Tuning an antibody Fv against Endonuclease III

The target is Endonuclease III from Actinomycetes: MAEIVEDRYKGDLRRLAIEAGRDPEKAAKLLREFPGIGPTGVDIFCREAQAIWPWLRPYVDDQVKKGAERLGLTSDTEKLASQVPEKDLARLTAALVRVARDKKLAEHLKAA

The starting Fv, numbered sequentially along each chain, is: VH: EVQLVESGGGLVQPGGSLRLSCAASGFTIDDYAMSWVRQAPGKGLEWVSVIDDLGDTDYADSVKGRFTISRHNSKNTLYLQMNSLRAEDTAVYYCARPIPYFDVWGQGTTVTVSS VL: DIVMTQSPSFLSASVGDRVTITCRASQGVYKNRLAWYQQKPGKAPKLLIYAASKLQSGVPSRFSGSGSGTEFTLTISSLQPEDFATYYCQQYLNYYNWTFGQGTKLEIK

Backbone model:
Amino acid sequence: MAEIVEDRYKGDLRRLAIEAGRDPEKAAKLLREFPGIGPTGVDIFCREAQAIWPWLRPYVDDQVKKGAERLGLTSDTEKLASQVPEKDLARLTAALVRVARDKKLAEHLKAA
Amino acid sequence: EVQLVESGGGLVQPGGSLRLSCAASGFTIDDYAMSWVRQAPGKGLEWVSVIDDLGDTDYADSVKGRFTISRHNSKNTLYLQMNSLRAEDTAVYYCARPIPYFDVWGQGTTVTVSS
Amino acid sequence: DIVMTQSPSFLSASVGDRVTITCRASQGVYKNRLAWYQQKPGKAPKLLIYAASKLQSGVPSRFSGSGSGTEFTLTISSLQPEDFATYYCQQYLNYYNWTFGQGTKLEIK
């Protein structure tokens, strides 16, 4: 989903940020105006985009929180985000979404 | 422990220049956004400038064009170059780390702009 | 820009009193991203509360924050001698947008 959105809007991503005025709510509204992008698509996009757009940080959606809870980590957005350097937040949230979707991965990481 | 230590404050004439330093320890400065916040005597807190982990910067309108935030990653040090100083710039200058609220503050360095 | 207005600007109270300080925003504060700081004379500010109501690690439980939207409060349930300080609220939309209230000075009666 995110790769397809990025491919379709290559070169326009900086324009999206300018139109949003680096306002997270306005960015979400602009994304929702594209065909096929709903609330889940906004979460997928912003979770990744916070790597290069610090004004989206901390972006911690419900899937990230679910993954955190499965590992026995806090689901509090601010406390979870503070556990890593800010430039690593997008990578952390991507990993936690994988934990939210894969019980065997969660059990393996806890056993290690 | 995480620490920020400012230096470089002093007395300077109007129109003059001064460079503030903020030495960071306990974390790597280029992994975070870093900010300057100032406080005029007897007044409240005023945000001055930010540099993010990607090197992008922003400034309060009152200092834009006169102040430049930068950092030296191998020295783990944040800087504020202040040019064309005015009496209104007289303040204690704090180095602070936003996440995006300010969780770590230095003790401040005093800048006095007076003839 | 969002304006943060604190009331009262000055407060005199006795040890043991319950104290409430209000912070009002000129427009809604995004996701309740509001912080409270304590500052003693000659010292840097210290974070007390983030996200409107969440207590920073190491801050005594007599401090609490509440509110949403445009109106937020900091409460000290039983004032201690070390609590006499100036208190600031702050909205923190993101790394490029912060606004401090003007401060509330709390003095011993």

Every structure and binding effect here is computed, and none is measured.

Round 1 tries light N94G. This CDR-L3 asparagine hydrogen bonds to the backbone of target R22 and rests against target W55. Predicted binding is much weaker, and the model cannot place the variant reliably. Glycine gives up the side chain and probably loosens the loop too.

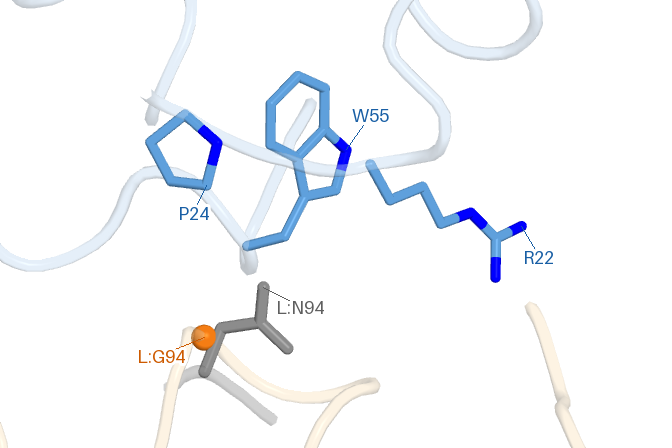
Light N94G near target R22, P24 and W55, with the old side chain gray, the new one orange and target residues blue. The close-ups each come from a single predicted structure, whose polar contacts are dashed; the description keeps to bonds found in a majority of the models.

Round 2 moves next door with light Y95W. The tyrosine lies against target P54, R57 and E86 and hydrogen bonds to E86. The result is a large predicted loss, with no dependable pose. Tryptophan lacks the hydroxyl and may be too bulky here.

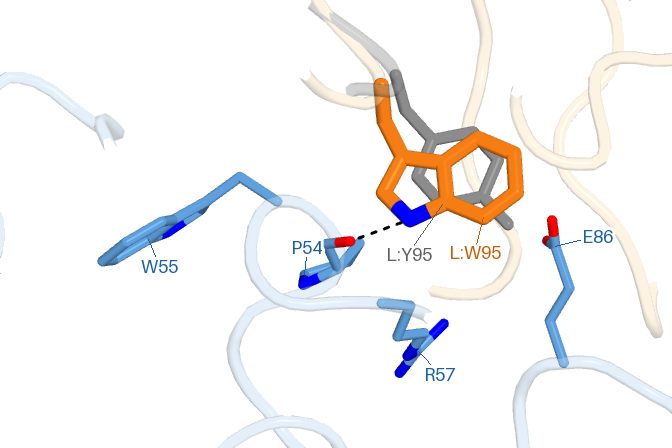
Light Y95W beside target P54, W55, R57 and E86.

Round 3 combines heavy D52T + light K54N + light N94D. Heavy D52 touches target P54, light K54 forms salt bridges with target D76 and E78, and light N94 meets target R22 and W55. The set is predicted to be very harmful, and the pose is uncertain. Removing a positive charge from beside an acidic patch is one plausible cause, but the changes cannot be separated.

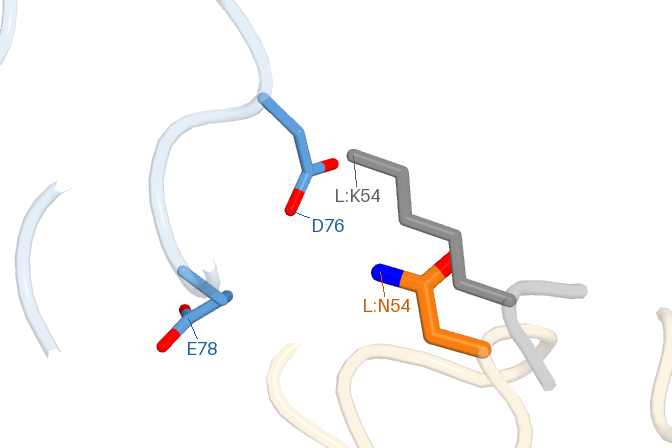
Light K54N with target D76 and E78.

Round 4 is heavy P100A + light K54N + light N94G. The proline only grazes target R57 and P58, while the light residues hold the contacts just described. By the model, this variant is far less likely to bind, and it has no settled placement. Light N94G does comparable damage alone, so we learn little about its companions.

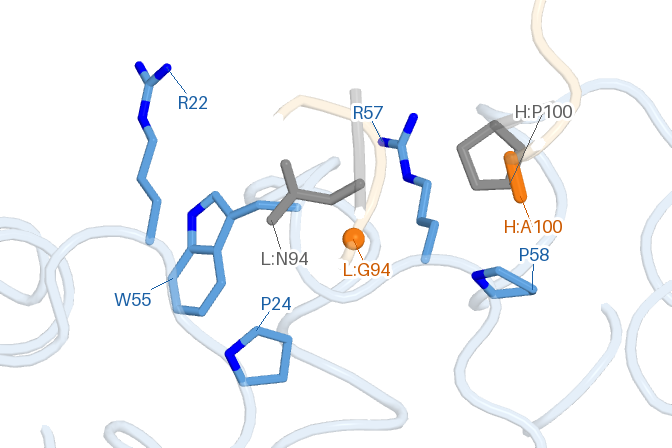
Light N94G and heavy P100A among target R22, W55, R57 and P58.

Round 5 tests heavy D31E + light L93R + light Y96N. Heavy D31 touches target P85, bonds backbone to backbone with target E86 and pairs with target K87. Light L93 touches target P24, and light Y96 covers target R22 and W55. Predicted binding is weaker. With no trustworthy pose, the lost ring and the longer acid are only suspects.

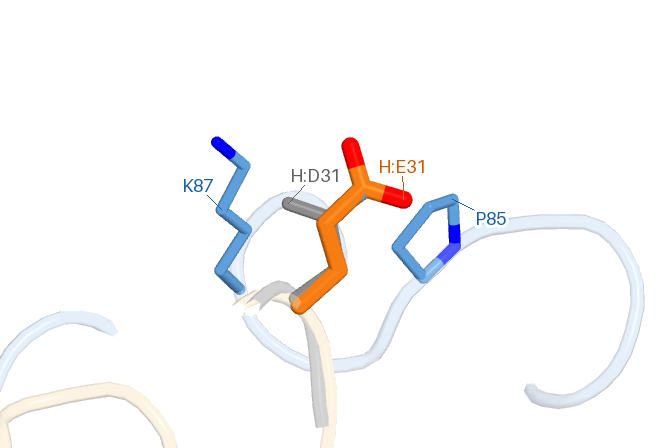
Heavy D31E next to target P85 and K87.

Round 6 brings heavy D56N + heavy Y101E + heavy F102E. Of the old residues, only Y101 reaches the target, brushing E78. This is a predicted gain, and the variant becomes the incumbent. Heavy E101 sits against target E78 and K79 and hydrogen bonds to target S82, heavy E102 touches S82, and heavy N56 skims target R22. Elsewhere, heavy A33 gains a backbone bond to target E86, and light Y92 bonds to target E78 as light K54 lets go of it. Polar CDR-H3 side chains seem to suit this polar helix, though the credit is shared.

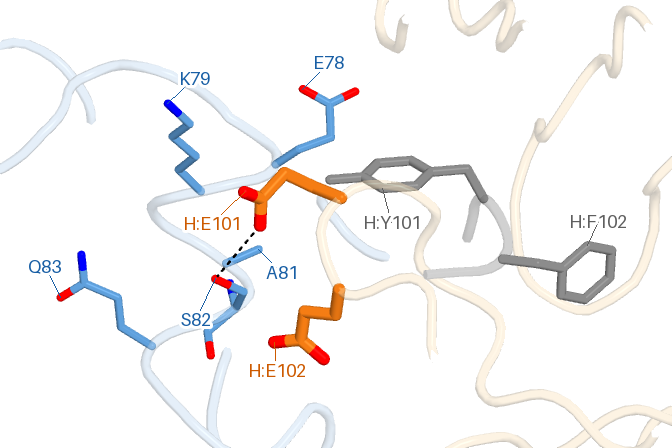
Heavy Y101E and F102E by target E78, K79 and S82, with the old binder overlaid on the new pose.

Round 7 makes heavy T57R + light Y92F + light Y96H. Heavy T57 grazes target R22, light Y92 has its bond to target E78, and light Y96 leans on target W55. The model calls this harmful. Heavy R57 and light H96 find no lasting partner, and light F92, without a hydroxyl, only brushes target P58. The lost contacts probably add up.

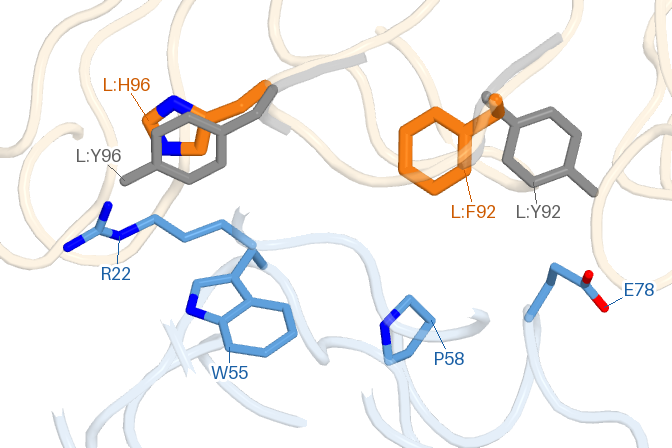
Light Y96H and Y92F around target R22, W55, P58 and E78.

Round 8 tries heavy E101D + light R33W + light L93F. Heavy E101 engages target E78, K79 and S82, light R33 hydrogen bonds to the backbone of target P58, and light L93 touches target D23 and P24. Predicted binding drops sharply, leaving no reliable pose. A shorter acid and bulky new rings could each spoil the fit.

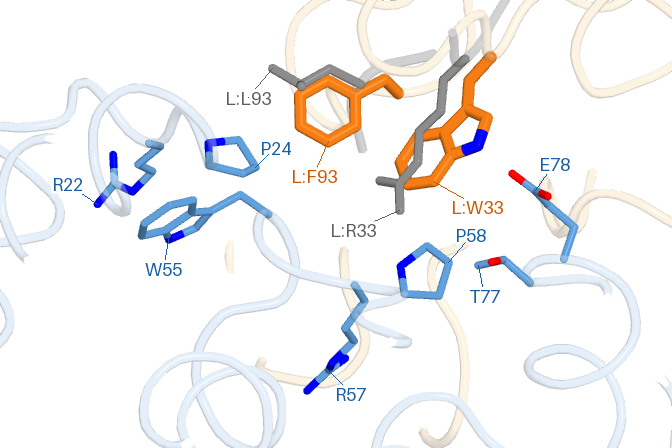
Light R33W and L93F near target P24, R57, P58 and E78.

Round 9 is heavy Y32T + light Y30R + light Y92D. These tyrosines contact target P85 and E86, P24 and E25, and E78, respectively. Together the changes give a predicted loss. Heavy T32 bonds to target E86 and light R30 pairs with target D23, but light D92 makes no steady contact and light R33 loses target P58. The new polar links apparently cannot replace the ring packing, and target E78 may repel the aspartate.

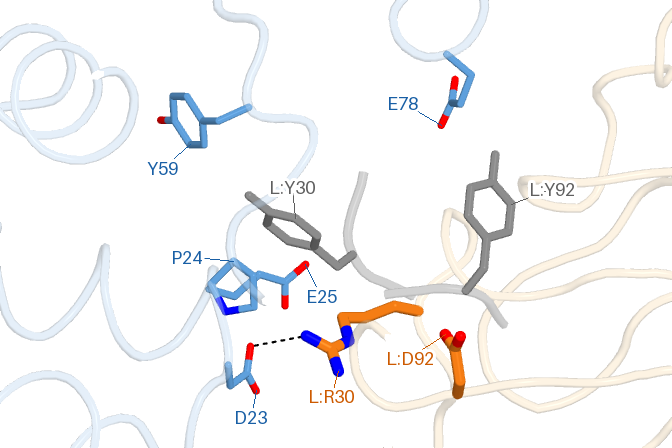
Light Y30R and Y92D with target D23, P24, E25 and E78.

Round 10 changes only light L93K, where the leucine touches target D23 and P24. Predicted binding is much stronger, and this becomes the incumbent. Lysine keeps that packing and adds salt bridges to target D23 and E25, although heavy E101 loses its bond to target S82. The likely reason is that its hydrocarbon stem does the leucine's job while its tip reaches the acids. Arginine here was part of a losing set in round 5, so we cannot say that any positive charge would do.

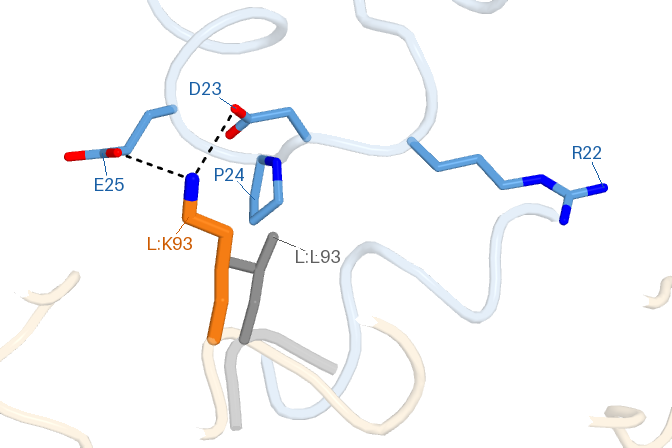
Light L93K beside target D23, P24 and E25.

Round 11 combines heavy Y32W + heavy A33T + light Y30F. Heavy Y32 covers target P85 and E86, heavy A33 bonds to E86 through its backbone, and light Y30 covers target P24 and E25. The set is predicted to be harmless but no real help, so the incumbent stays. Both new rings keep the packing, suggesting that the exact aromatic matters little. Heavy T33 adds a bond to target E86, while light Y50 and Y92 shed some contact.

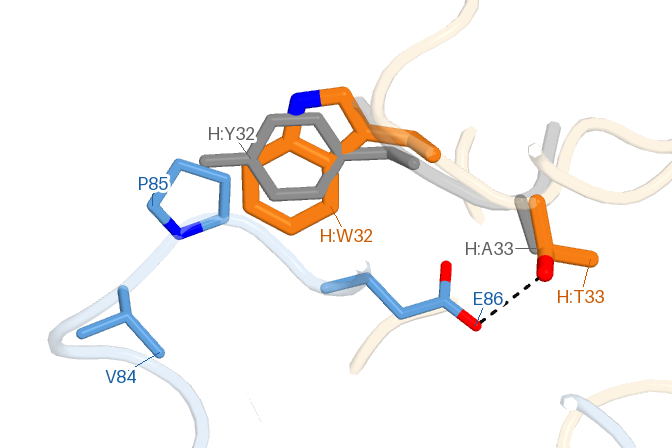
Heavy Y32W and A33T at target V84, P85 and E86.

Round 12 tests light R33G + light Y50A + light S57A. R33 holds target P58, the framework residue Y50 bonds to target D76 and touches target E78 and K79, and S57 has no regular partner. The variant is far less likely to bind, by the model, and cannot be placed with confidence. Stripping large contacting side chains probably leaves a gap.

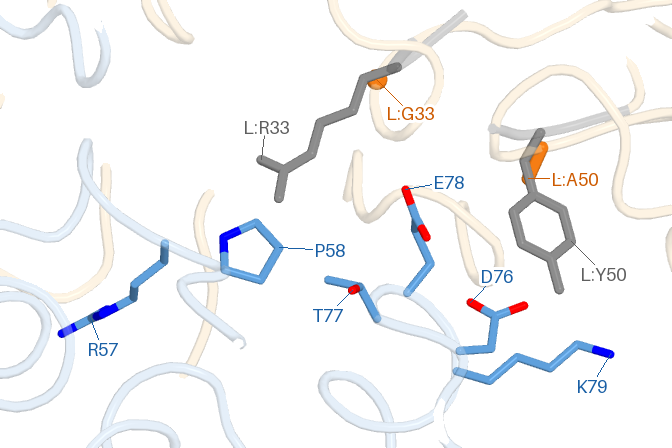
Light Y50A and R33G by target P58, D76, E78 and K79, with the variant overlaid on the earlier design's pose.

Round 13 makes heavy L54I + heavy I99M + light Y92W. Heavy L54 lies on target I52 and P54, heavy I99 touches target S82, and light Y92 bonds to target E78. Predicted binding is about level, and the incumbent stands. Heavy I54 keeps the hydrophobic contact, heavy M99 extends to target E86, and light W92 rests on target P58 and E78. The tyrosine's hydrogen bond seems dispensable in this setting, perhaps because the larger ring compensates and light K54 regains target E78.

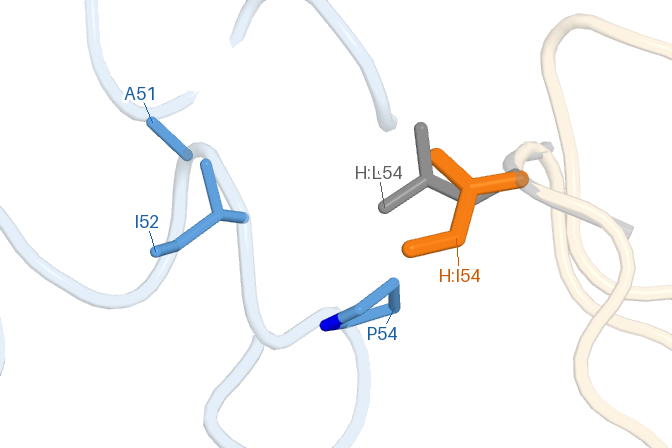
Heavy L54I against target A51, I52 and P54.

Round 14 brings heavy A33S + heavy I99Q + light K31M. Heavy A33 has its backbone bond to target E86, heavy I99 touches target S82, and light K31 makes no lasting contact. The combination is predicted to be helpful and takes over as incumbent. The side chains of heavy S33 and Q99 both bond to target E86, heavy E101 gains a salt bridge with target K79, and light M31 stays clear. Better pairing of E86 may contribute, though a similar bond from heavy T33 brought no net gain in round 11.

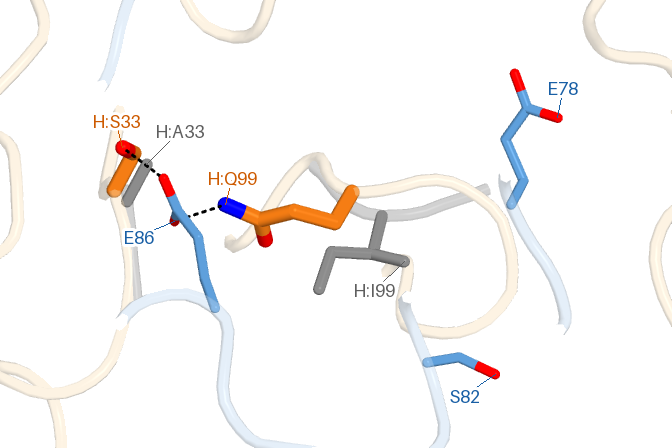
Heavy I99Q and A33S near target E78, S82 and E86.

Round 15 is heavy E102D + light K93W + light Y96P. Heavy E102 touches target S82, light K93 pairs with target D23 and E25, and light Y96 lies on target P54 and W55. The model predicts a loss. Light W93 touches D23 without the salt bridges, while light P96 and heavy D102 hardly reach the target. Given round 10, losing the lysine probably explains part of it.

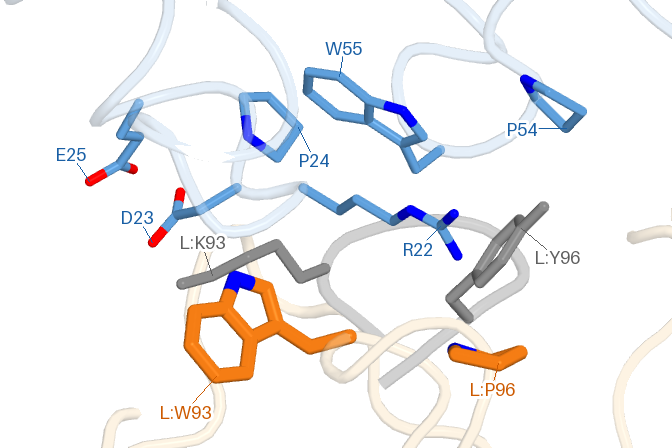
Light K93W and Y96P among target D23, E25, P54 and W55.

Round 16 tries light Y30K alone, replacing the ring on target P24 and E25. Predicted binding is weaker. The lysine forms a salt bridge with target D23 but leaves P24, and light K93 loses its packing on D23. Light R33 and heavy E101 also lose contacts. With light K93 already serving these acids, a ring seems worth more here than another charge.

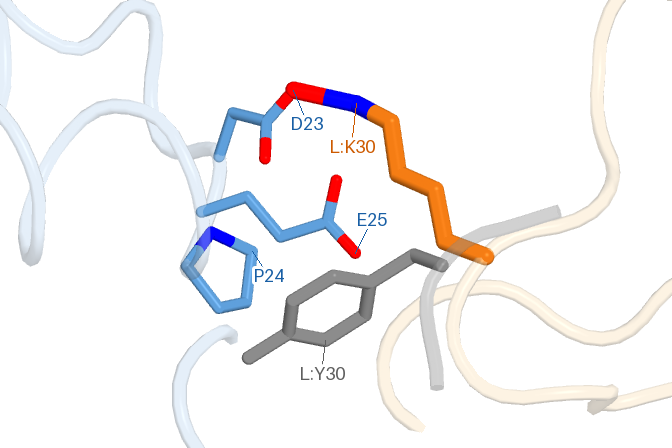
Light Y30K beside target D23, P24 and E25.

Round 17 combines heavy Y32H + heavy E102Q + light L55W. Heavy Y32 covers target P85 and E86, heavy E102 touches target S82, and light L55 grazes target K79. The predicted effect is neutral, so nothing is carried forward. Both heavy replacements keep their contacts, and light W55 adds a backbone bond to target K79. The charge at heavy 102 appears optional.

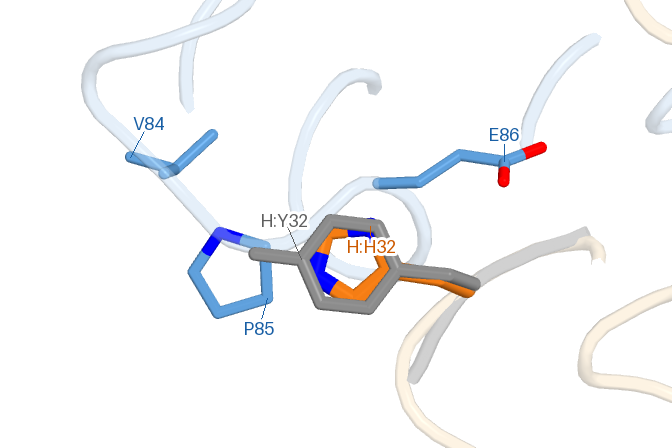
Heavy Y32H at target V84, P85 and E86.

Round 18 tests light Y30L + light K54F + light Y92N. Y30 covers target P24 and E25, K54 pairs with target D76, and Y92 bonds to target E78. A large predicted loss follows. Light L30 keeps only E25, F54 merely brushes D76, and N92 has no steady partner. Thinning the contacts at both acidic patches at once is the likely cause.

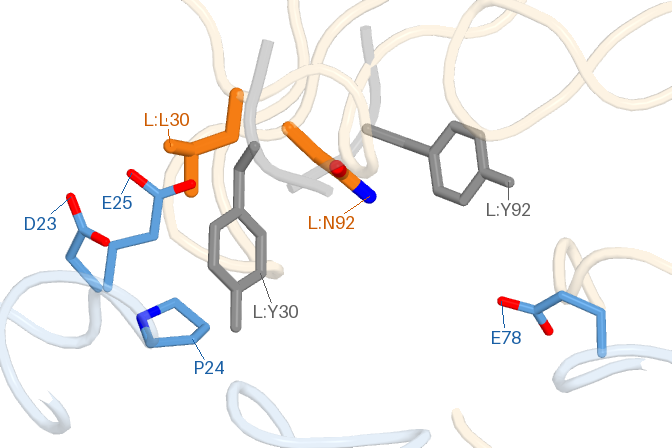
Light Y30L and Y92N around target P24, E25 and E78.

The best design is the round 14 incumbent, carrying heavy A33S + D56N + I99Q + Y101E + F102E and light K31M + L93K. Its interface is modelled with confidence, and its predicted binding is much stronger than the start's.

Its sequence is: VH: EVQLVESGGGLVQPGGSLRLSCAASGFTIDDYSMSWVRQAPGKGLEWVSVIDDLGNTDYADSVKGRFTISRHNSKNTLYLQMNSLRAEDTAVYYCARPQPEEDVWGQGTTVTVSS VL: DIVMTQSPSFLSASVGDRVTITCRASQGVYMNRLAWYQQKPGKAPKLLIYAASKLQSGVPSRFSGSGSGTEFTLTISSLQPEDFATYYCQQYKNYYNWTFGQGTKLEIK

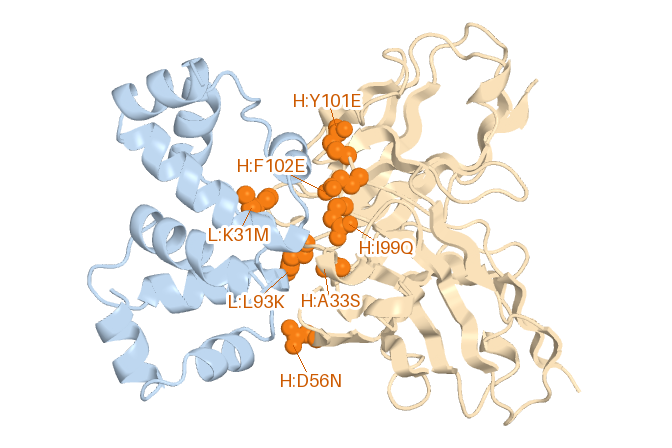
The final complex, with the target pale blue, the binder pale orange and side chains that differ from the start as orange spheres.

For this target, the predictions most clearly favor lysine at light 93 facing target D23 and E25, a ring at light 30 over target P24, asparagine at light 94 by target W55, and tyrosine at light 95 by target R57 and E86. Each rests on a single-change comparison.

Grouped changes give softer support to hydrogen bond donors at heavy 33 and 99 for target E86, a ring at heavy 32 over target P85, an aliphatic residue at heavy 54, and polar residues at heavy 101 and 102 along target K79 and S82. They also favor keeping light R33 on target P58, light Y50 and K54 at target D76, tyrosine or tryptophan at light 92, and light Y96 on target W55. Heavy D31 and D53 pair with target K87 and R57, though neither is tested alone.

The predictions argue against glycine at light 94, tryptophan at light 95, shrinking the large light chain contact residues, and trading a well-seated ring for one more salt bridge.